Reshaping a minibinder against a Paraglomus protein

The starting design was a 63-residue minibinder that laid two helices against 3176_t:CDS:1, a Paraglomus protein of which the sequence here may be one domain. All structures and binding effects that follow were predicted, not measured.

The target: MSNQPSAARVVIHLLSKFGPQTTQQLHKHVIQFPTLGSTTYLKRKVLVHMSGQGLITKRKASKEELSEKGYPPATLMWFWYLNQKKIDGEKYKNMPGEDEVDEAVKQVDKDLTKLMKTKLEAKEMDYRIRDEKRSNGKFSKRFFEDKRQLRSDID

The starting binder: SEEEMMREIEILFVQNPIELKSILKEFKKEGPSKESIKKFKMEVEFKMDDLLENIEDVLKEHQ

Folding the sequences together gives this model.
Amino acid sequence: MSNQPSAARVVIHLLSKFGPQTTQQLHKHVIQFPTLGSTTYLKRKVLVHMSGQGLITKRKASKEELSEKGYPPATLMWFWYLNQKKIDGEKYKNMPGEDEVDEAVKQVDKDLTKLMKTKLEAKEMDYRIRDEKRSNGKFSKRFFEDKRQLRSDID
Amino acid sequence: SEEEMMREIEILFVQNPIELKSILKEFKKEGPSKESIKKFKMEVEFKMDDLLENIEDVLKEHQ
């Protein structure tokens, strides 16, 4: 069953359950929650879109916060924080999201799904173009040159 | 300010090597194996990525 919670719901769950965390600390949970994806995907797509919806904020950790987590007080770190005014973290604390999901979270899910669909459609178009060239028996001069270039880079 | 920006970058370049040394110490203690080498590489990559992200945040705050 691939009924995995969305990356946005996972992030809210982790911040609700464990409190403020760095991007890297959030990503350590990718084994348990594969929808978090790569570090780059989490950093540049998931967290960016969630921040754009006002769900989370990145800010410097205070000396008090660092001390509570066992860091030297001179440590320089940035944590992600839930915007408690916009989202009720209690709904997400025990499990990644309940059936009732906030509209801002749904919007992030829509945006990320659209990005993935667009990427898949671009790959399908590229594949279809290559297949049509083979079916028509046409081989552009550029096609053969590109293929030869790729092979020569191995040696 | 430019002075504050440079001071914060200097802090990052002090704290990151300390963390990397700790990771190296744990790797030496565990000894090399296929699994420990993979773990060591992942932990180093984690700390380098963290450094880069913090540098970006410093620069953003002082632009």

The binder's first helix rested on a target loop around Leu76. Its second helix covered target Gln24 and Trp78 and offered acidic side chains to target Lys43, Lys58 and Lys60. Each trial made replacements in the incumbent, the best binder so far, and only improvements were carried forward.

In the first trial, Leu12 to Ala with Glu53 to Gln was predicted to impair binding greatly. No reliable pose emerged. Leu12 had packed against target Leu76, and Glu53 had formed salt bridges with target Lys43 and Lys58, so lost bulk, lost charge or both may have mattered.

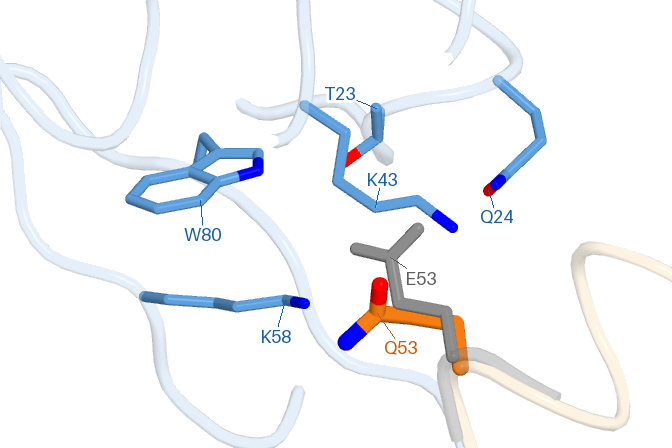
Glu53 to Gln on the incumbent's pose, with the old side chain gray, the new one orange, and target residues, including Lys43 and Lys58, blue. Dashes in these pictures mark polar contacts in a single prediction; the text counts only contacts that most of the models share.

Carrying Glu8 to Ala and Asp49 to Tyr, the binder was modelled as far weaker, and its placement was uncertain. The acids had paired with target Lys60 and Lys43, respectively, and neither a methyl group nor an aromatic ring could supply those salt bridges.

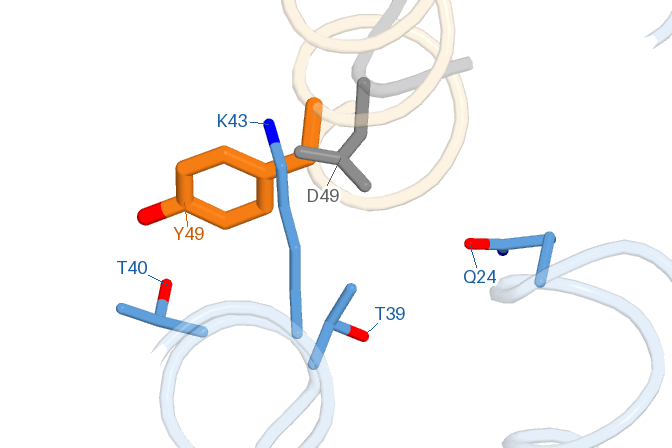
Asp49 to Tyr beside target Gln24 and Lys43.

The variant with Glu8 to Lys, Asp49 to Lys and Asp57 to Asn was expected to bind much more weakly. All three acids had faced target lysines. Reversing two charges plausibly brought repulsion, though there was no dependable structure to check.

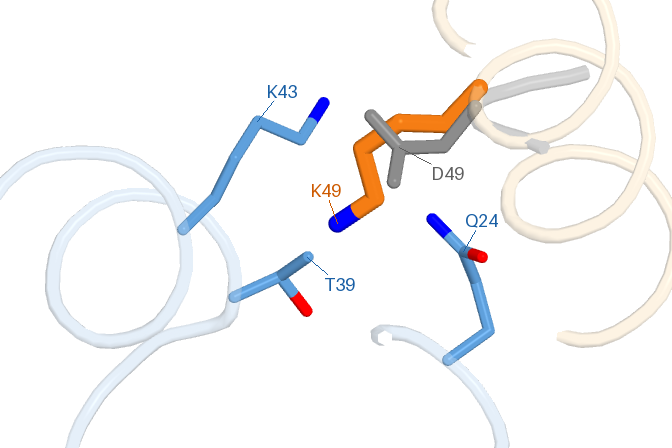
Asp49 to Lys, overlaid near target Gln24 and Lys43.

Asn54 to Gln with Glu61 to Leu appeared in the prediction to impair binding. Both original residues had leaned on target Trp78, and Glu61 had also hydrogen-bonded to it and paired with target Lys60. The new pose was unresolved, but leucine could make neither polar interaction.

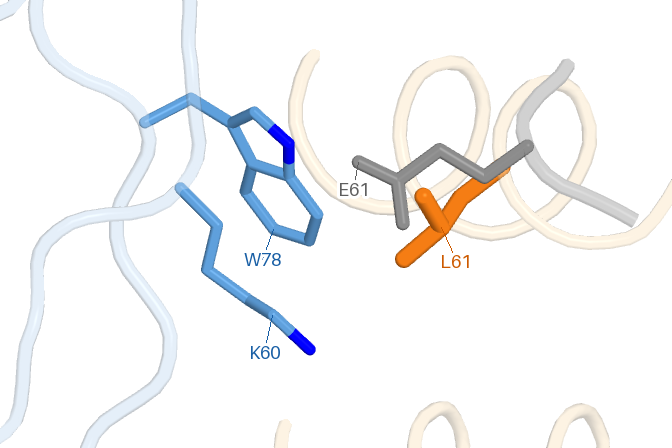
Glu61 to Leu beside target Lys60 and Trp78.

With Phe46 to Leu and Glu53 to Lys, the binder was computed to be far weaker and could not be placed reliably. The ring that had lain against target Gln24 and Lys28 was gone, and a positive charge probably sat poorly near target Lys43 and Lys58.

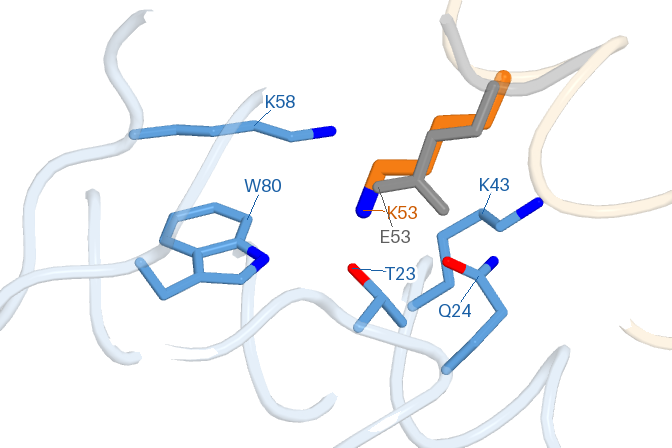
Glu53 to Lys, overlaid near target Lys43 and Lys58.

For Glu53 to Asp with Val58 to Pro, the prediction was much weaker binding, without a settled pose. Aspartate kept the charge but had less reach toward the target's lysines. Proline, replacing a valine that had touched target Trp78, may have disrupted the second helix.

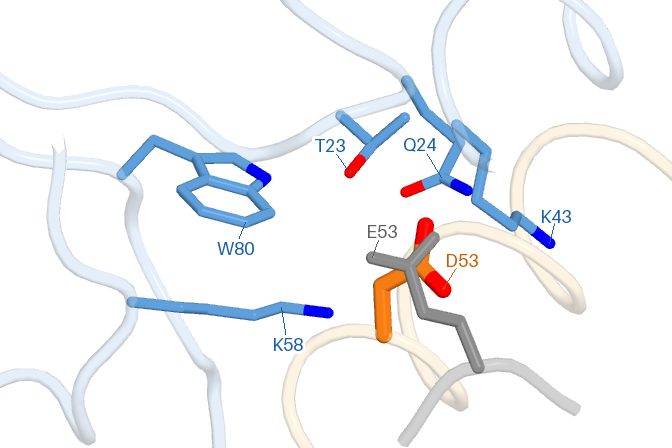
Glu53 to Asp, overlaid near target Thr23, Lys43 and Lys58.

Leu12 to Tyr with Glu61 to Asp was predicted to impair binding. The geometry was uncertain, but tyrosine may have crowded target Leu76, where leucine had packed, and the shorter acid may have struggled to reach target Lys60.

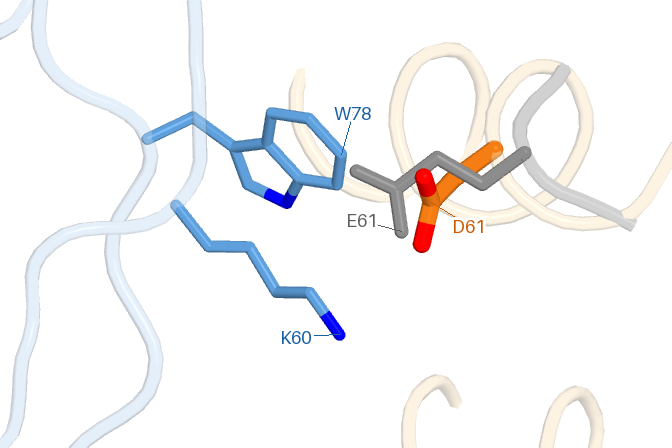
Glu61 to Asp beside target Lys60 and Trp78.

Carrying Ser22 to Ala, Glu45 to Lys and Asp57 to Asn, the binder was modelled as stronger and became the incumbent. Asn57 traded a salt bridge with target Lys58 for a hydrogen bond and stayed against target Trp78. Neither of the other positions had held a steady contact, and only Ala22 now grazed the target, at Leu112. Elsewhere, binder Glu3 and Arg7 engaged target Arg134 and Tyr127, while binder Asp49 lost its salt bridge. No single replacement could be credited, but the charge at position 57 seemed dispensable.

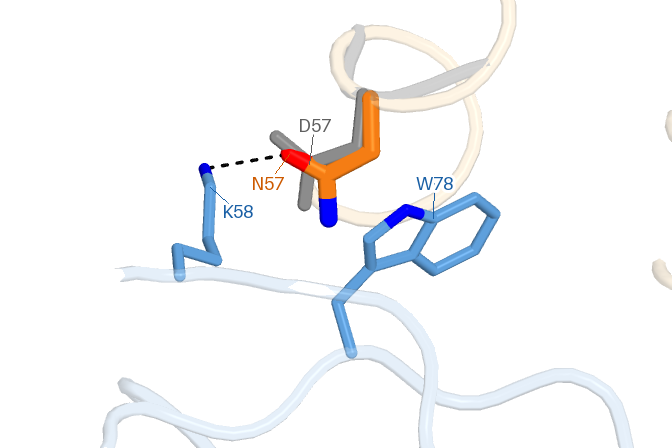
Asp57 to Asn on the new pose, beside target Lys58 and Trp78.

The variant with Glu3 to Trp and Glu61 to Phe was expected to bind far more weakly than this incumbent. It yielded no trustworthy pose. Glu3 had sat near a like charge, target Asp131, but any relief was perhaps outweighed by losing its salt bridge to target Arg134 and that of Glu61 to target Lys60.

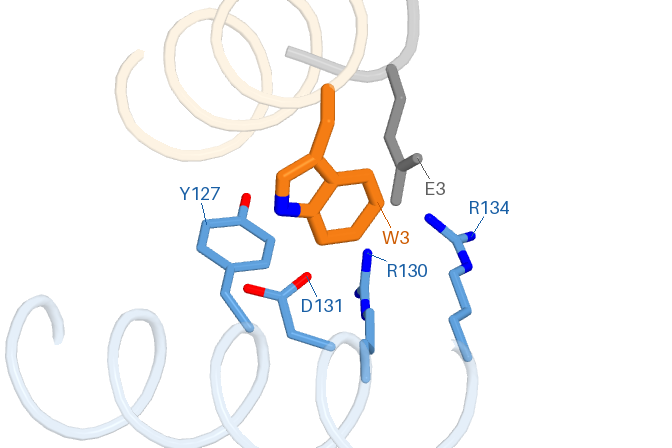
Glu3 to Trp, overlaid near target Asp131 and Arg134.

Ile11 to Ser with Gln15 to Ile sharply impaired predicted binding and left the placement unclear. Ile11 had packed against target Leu76 and Tyr127, and Gln15 had hydrogen-bonded to the backbone of that same leucine. The pair probably mismatched both sites, with serine too small and polar, and isoleucine unable to offer that bond.

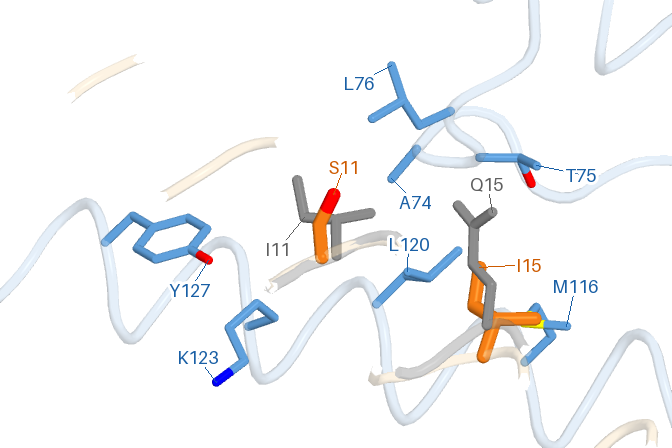
Gln15 to Ile and Ile11 to Ser, overlaid near target Leu76, Met116 and Tyr127.

With Lys47 to Ala and Asp50 to Glu, the binder was computed to be stronger, and both replacements were kept. Asp50 had rested on target Gln24, whereas the longer glutamate formed salt bridges with target Lys43 and Lys58. Binder Ile11 also gained packing against target Ala74, Leu120 and Lys123, though some contacts elsewhere lapsed. Extra reach was a plausible explanation, but Ala47, with no steady contact before or after, might have helped by stabilizing the helix.

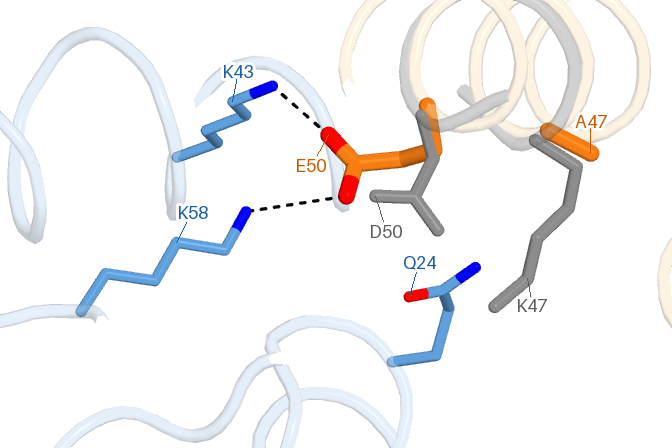
Asp50 to Glu and Lys47 to Ala on the new pose, with target Gln24, Lys43 and Lys58.

The variant with Glu19 to Gln, Leu20 to Met and Lys25 to Glu was expected to bind more weakly. Only Glu19 had even brushed the target, at Gln24, and none of the new residues held a contact. Packing against target Ala74, Trp78 and Thr39 diminished elsewhere, but the local contacts did not explain why.

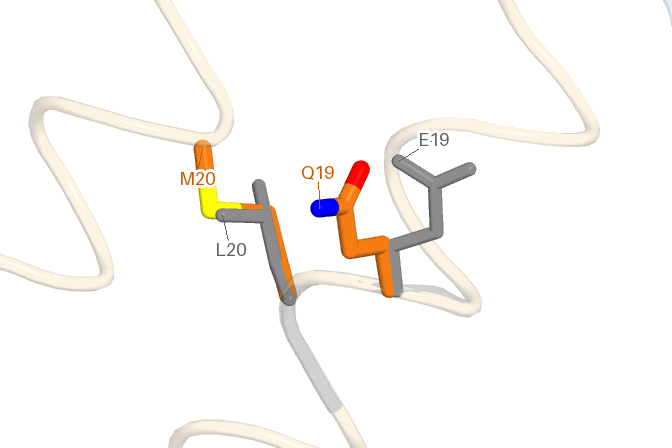
Glu19 to Gln and Leu20 to Met, with no target residue near enough to draw.

Ile18 to Asn, Glu19 to Gln and Asn57 to Asp together were predicted to impair binding severely, and the pose changed. Asp57 restored the salt bridge to target Lys58, while Gln19 again made no lasting contact. Ile18 had nestled against target Leu115, Met116 and Lys119, and asparagine held none of them, suggesting that this patch preferred a hydrophobic partner.

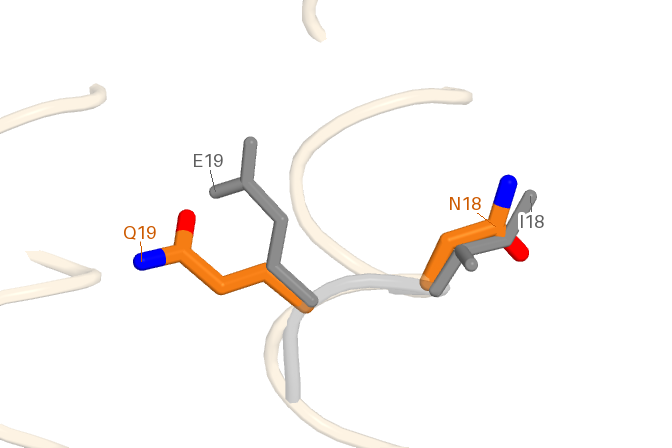
Ile18 to Asn and Glu19 to Gln, with no target residue within drawing range.

Carrying Glu8 to Asp, Glu50 to Pro and Glu53 to Arg, the binder was modelled as far weaker, with no clear pose. Glu8, the partner of target Lys60, was shortened, and both acids facing target Lys43 and Lys58 were removed. Helix strain from proline and repulsion from arginine may have added to the cost.

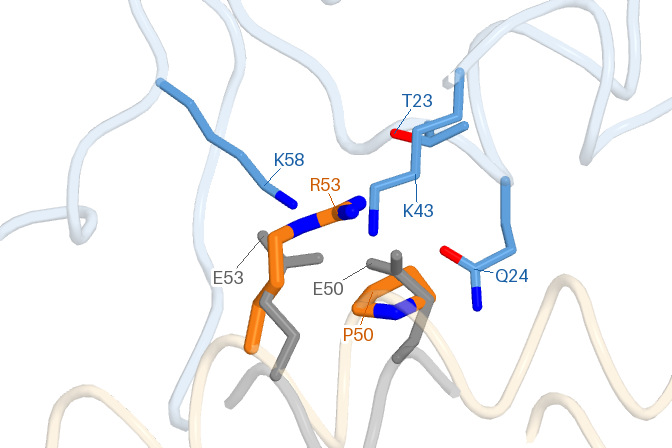
Glu50 to Pro and Glu53 to Arg, overlaid near target Lys43 and Lys58.

The variant with Pro17 to Glu and Lys21 to Ile was expected to bind more strongly and became the incumbent. Pro17 had made no steady contact, Lys21 had only skimmed target Leu115, and neither successor engaged the target. Removing proline may instead have steadied the first helix. Along it, binder Glu10 and Glu19 gained salt bridges to target Lys123 and Lys28, although Glu8 lost its own to target Lys60.

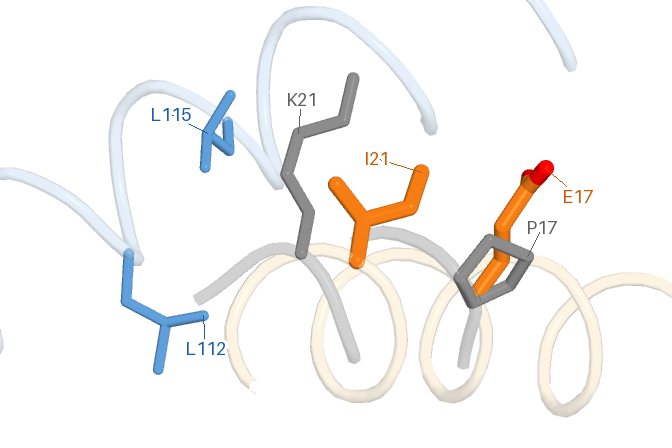
Lys21 to Ile and Pro17 to Glu, with target Leu112 and Leu115.

Arg7 to Gln, Met42 to Trp and Glu50 to Leu greatly impaired computed binding, leaving no credible pose. Arg7 had lain on target Tyr127 and paired with target Asp131, Met42 had grazed target Thr39, and Glu50 had touched target Thr23. Lost charges or added bulk could have been responsible.

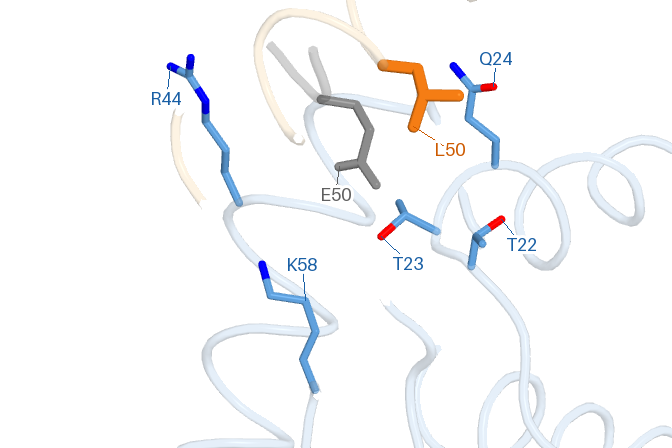
Glu50 to Leu near target Thr23, Arg44 and Lys58.

With Glu8 to His, Glu10 to Asp and Glu43 to Ile, the binder was predicted to be far weaker. His8 still packed against target Leu76. Asp10 kept the hydrogen bond to target Tyr127 but lost the salt bridge to target Lys123, and Ile43 gave up the hydrogen bond and packing with target His27. Those losses seemed the likelier causes.

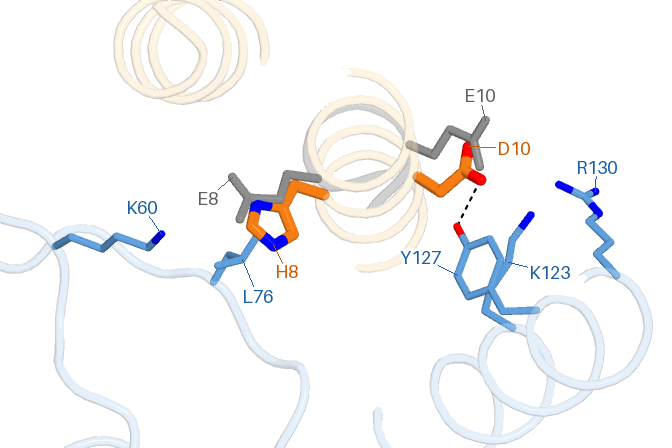
Glu10 to Asp and Glu8 to His, with target Leu76, Lys123 and Tyr127.

The best design overall therefore carried Pro17 to Glu, Lys21 to Ile, Ser22 to Ala, Glu45 to Lys, Lys47 to Ala, Asp50 to Glu and Asp57 to Asn. It was predicted to bind far better than the start, through a confidently modelled interface.

The final binder: SEEEMMREIEILFVQNEIELIAILKEFKKEGPSKESIKKFKMEVKFAMDELLENIENVLKEHQ

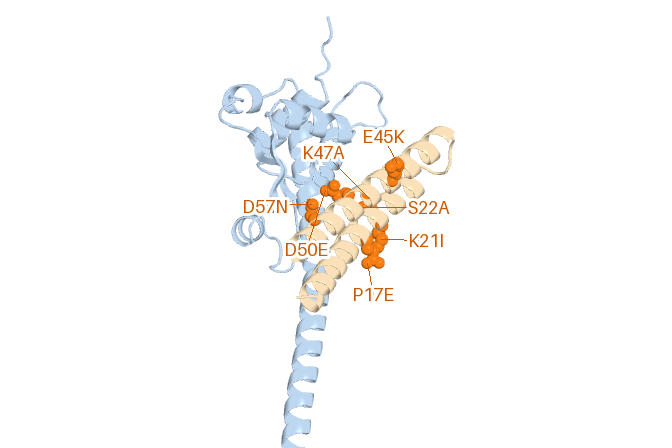
The final complex, with the target pale blue, the binder pale orange and side chains that differ from the start as orange spheres.

Since replacements always came in groups, the preferences at individual positions remained inferences. On the first helix, the predictions favored hydrophobic side chains at binder positions 11, 12 and 18, against target Leu76, Trp78 and the helix spanning Leu115 to Tyr127. Around them, binder Gln15 bonded to the target backbone, and binder Glu3, Arg7 and Glu10 met opposite charges.

On the second helix, they favored long acidic side chains: Glu53 for target Arg44 and Lys58, Glu61 for target Lys60, Glu43 for target His27, and Glu50, which ended up against target Thr23. Binder Phe46 lay on the target helix around Gln24, while binder Asn54, Asn57 and Val58 covered target Trp78. The predictions argued against shortening or reversing the acids facing the target's lysines, making the hydrophobic contacts small or polar, and putting proline in either helix.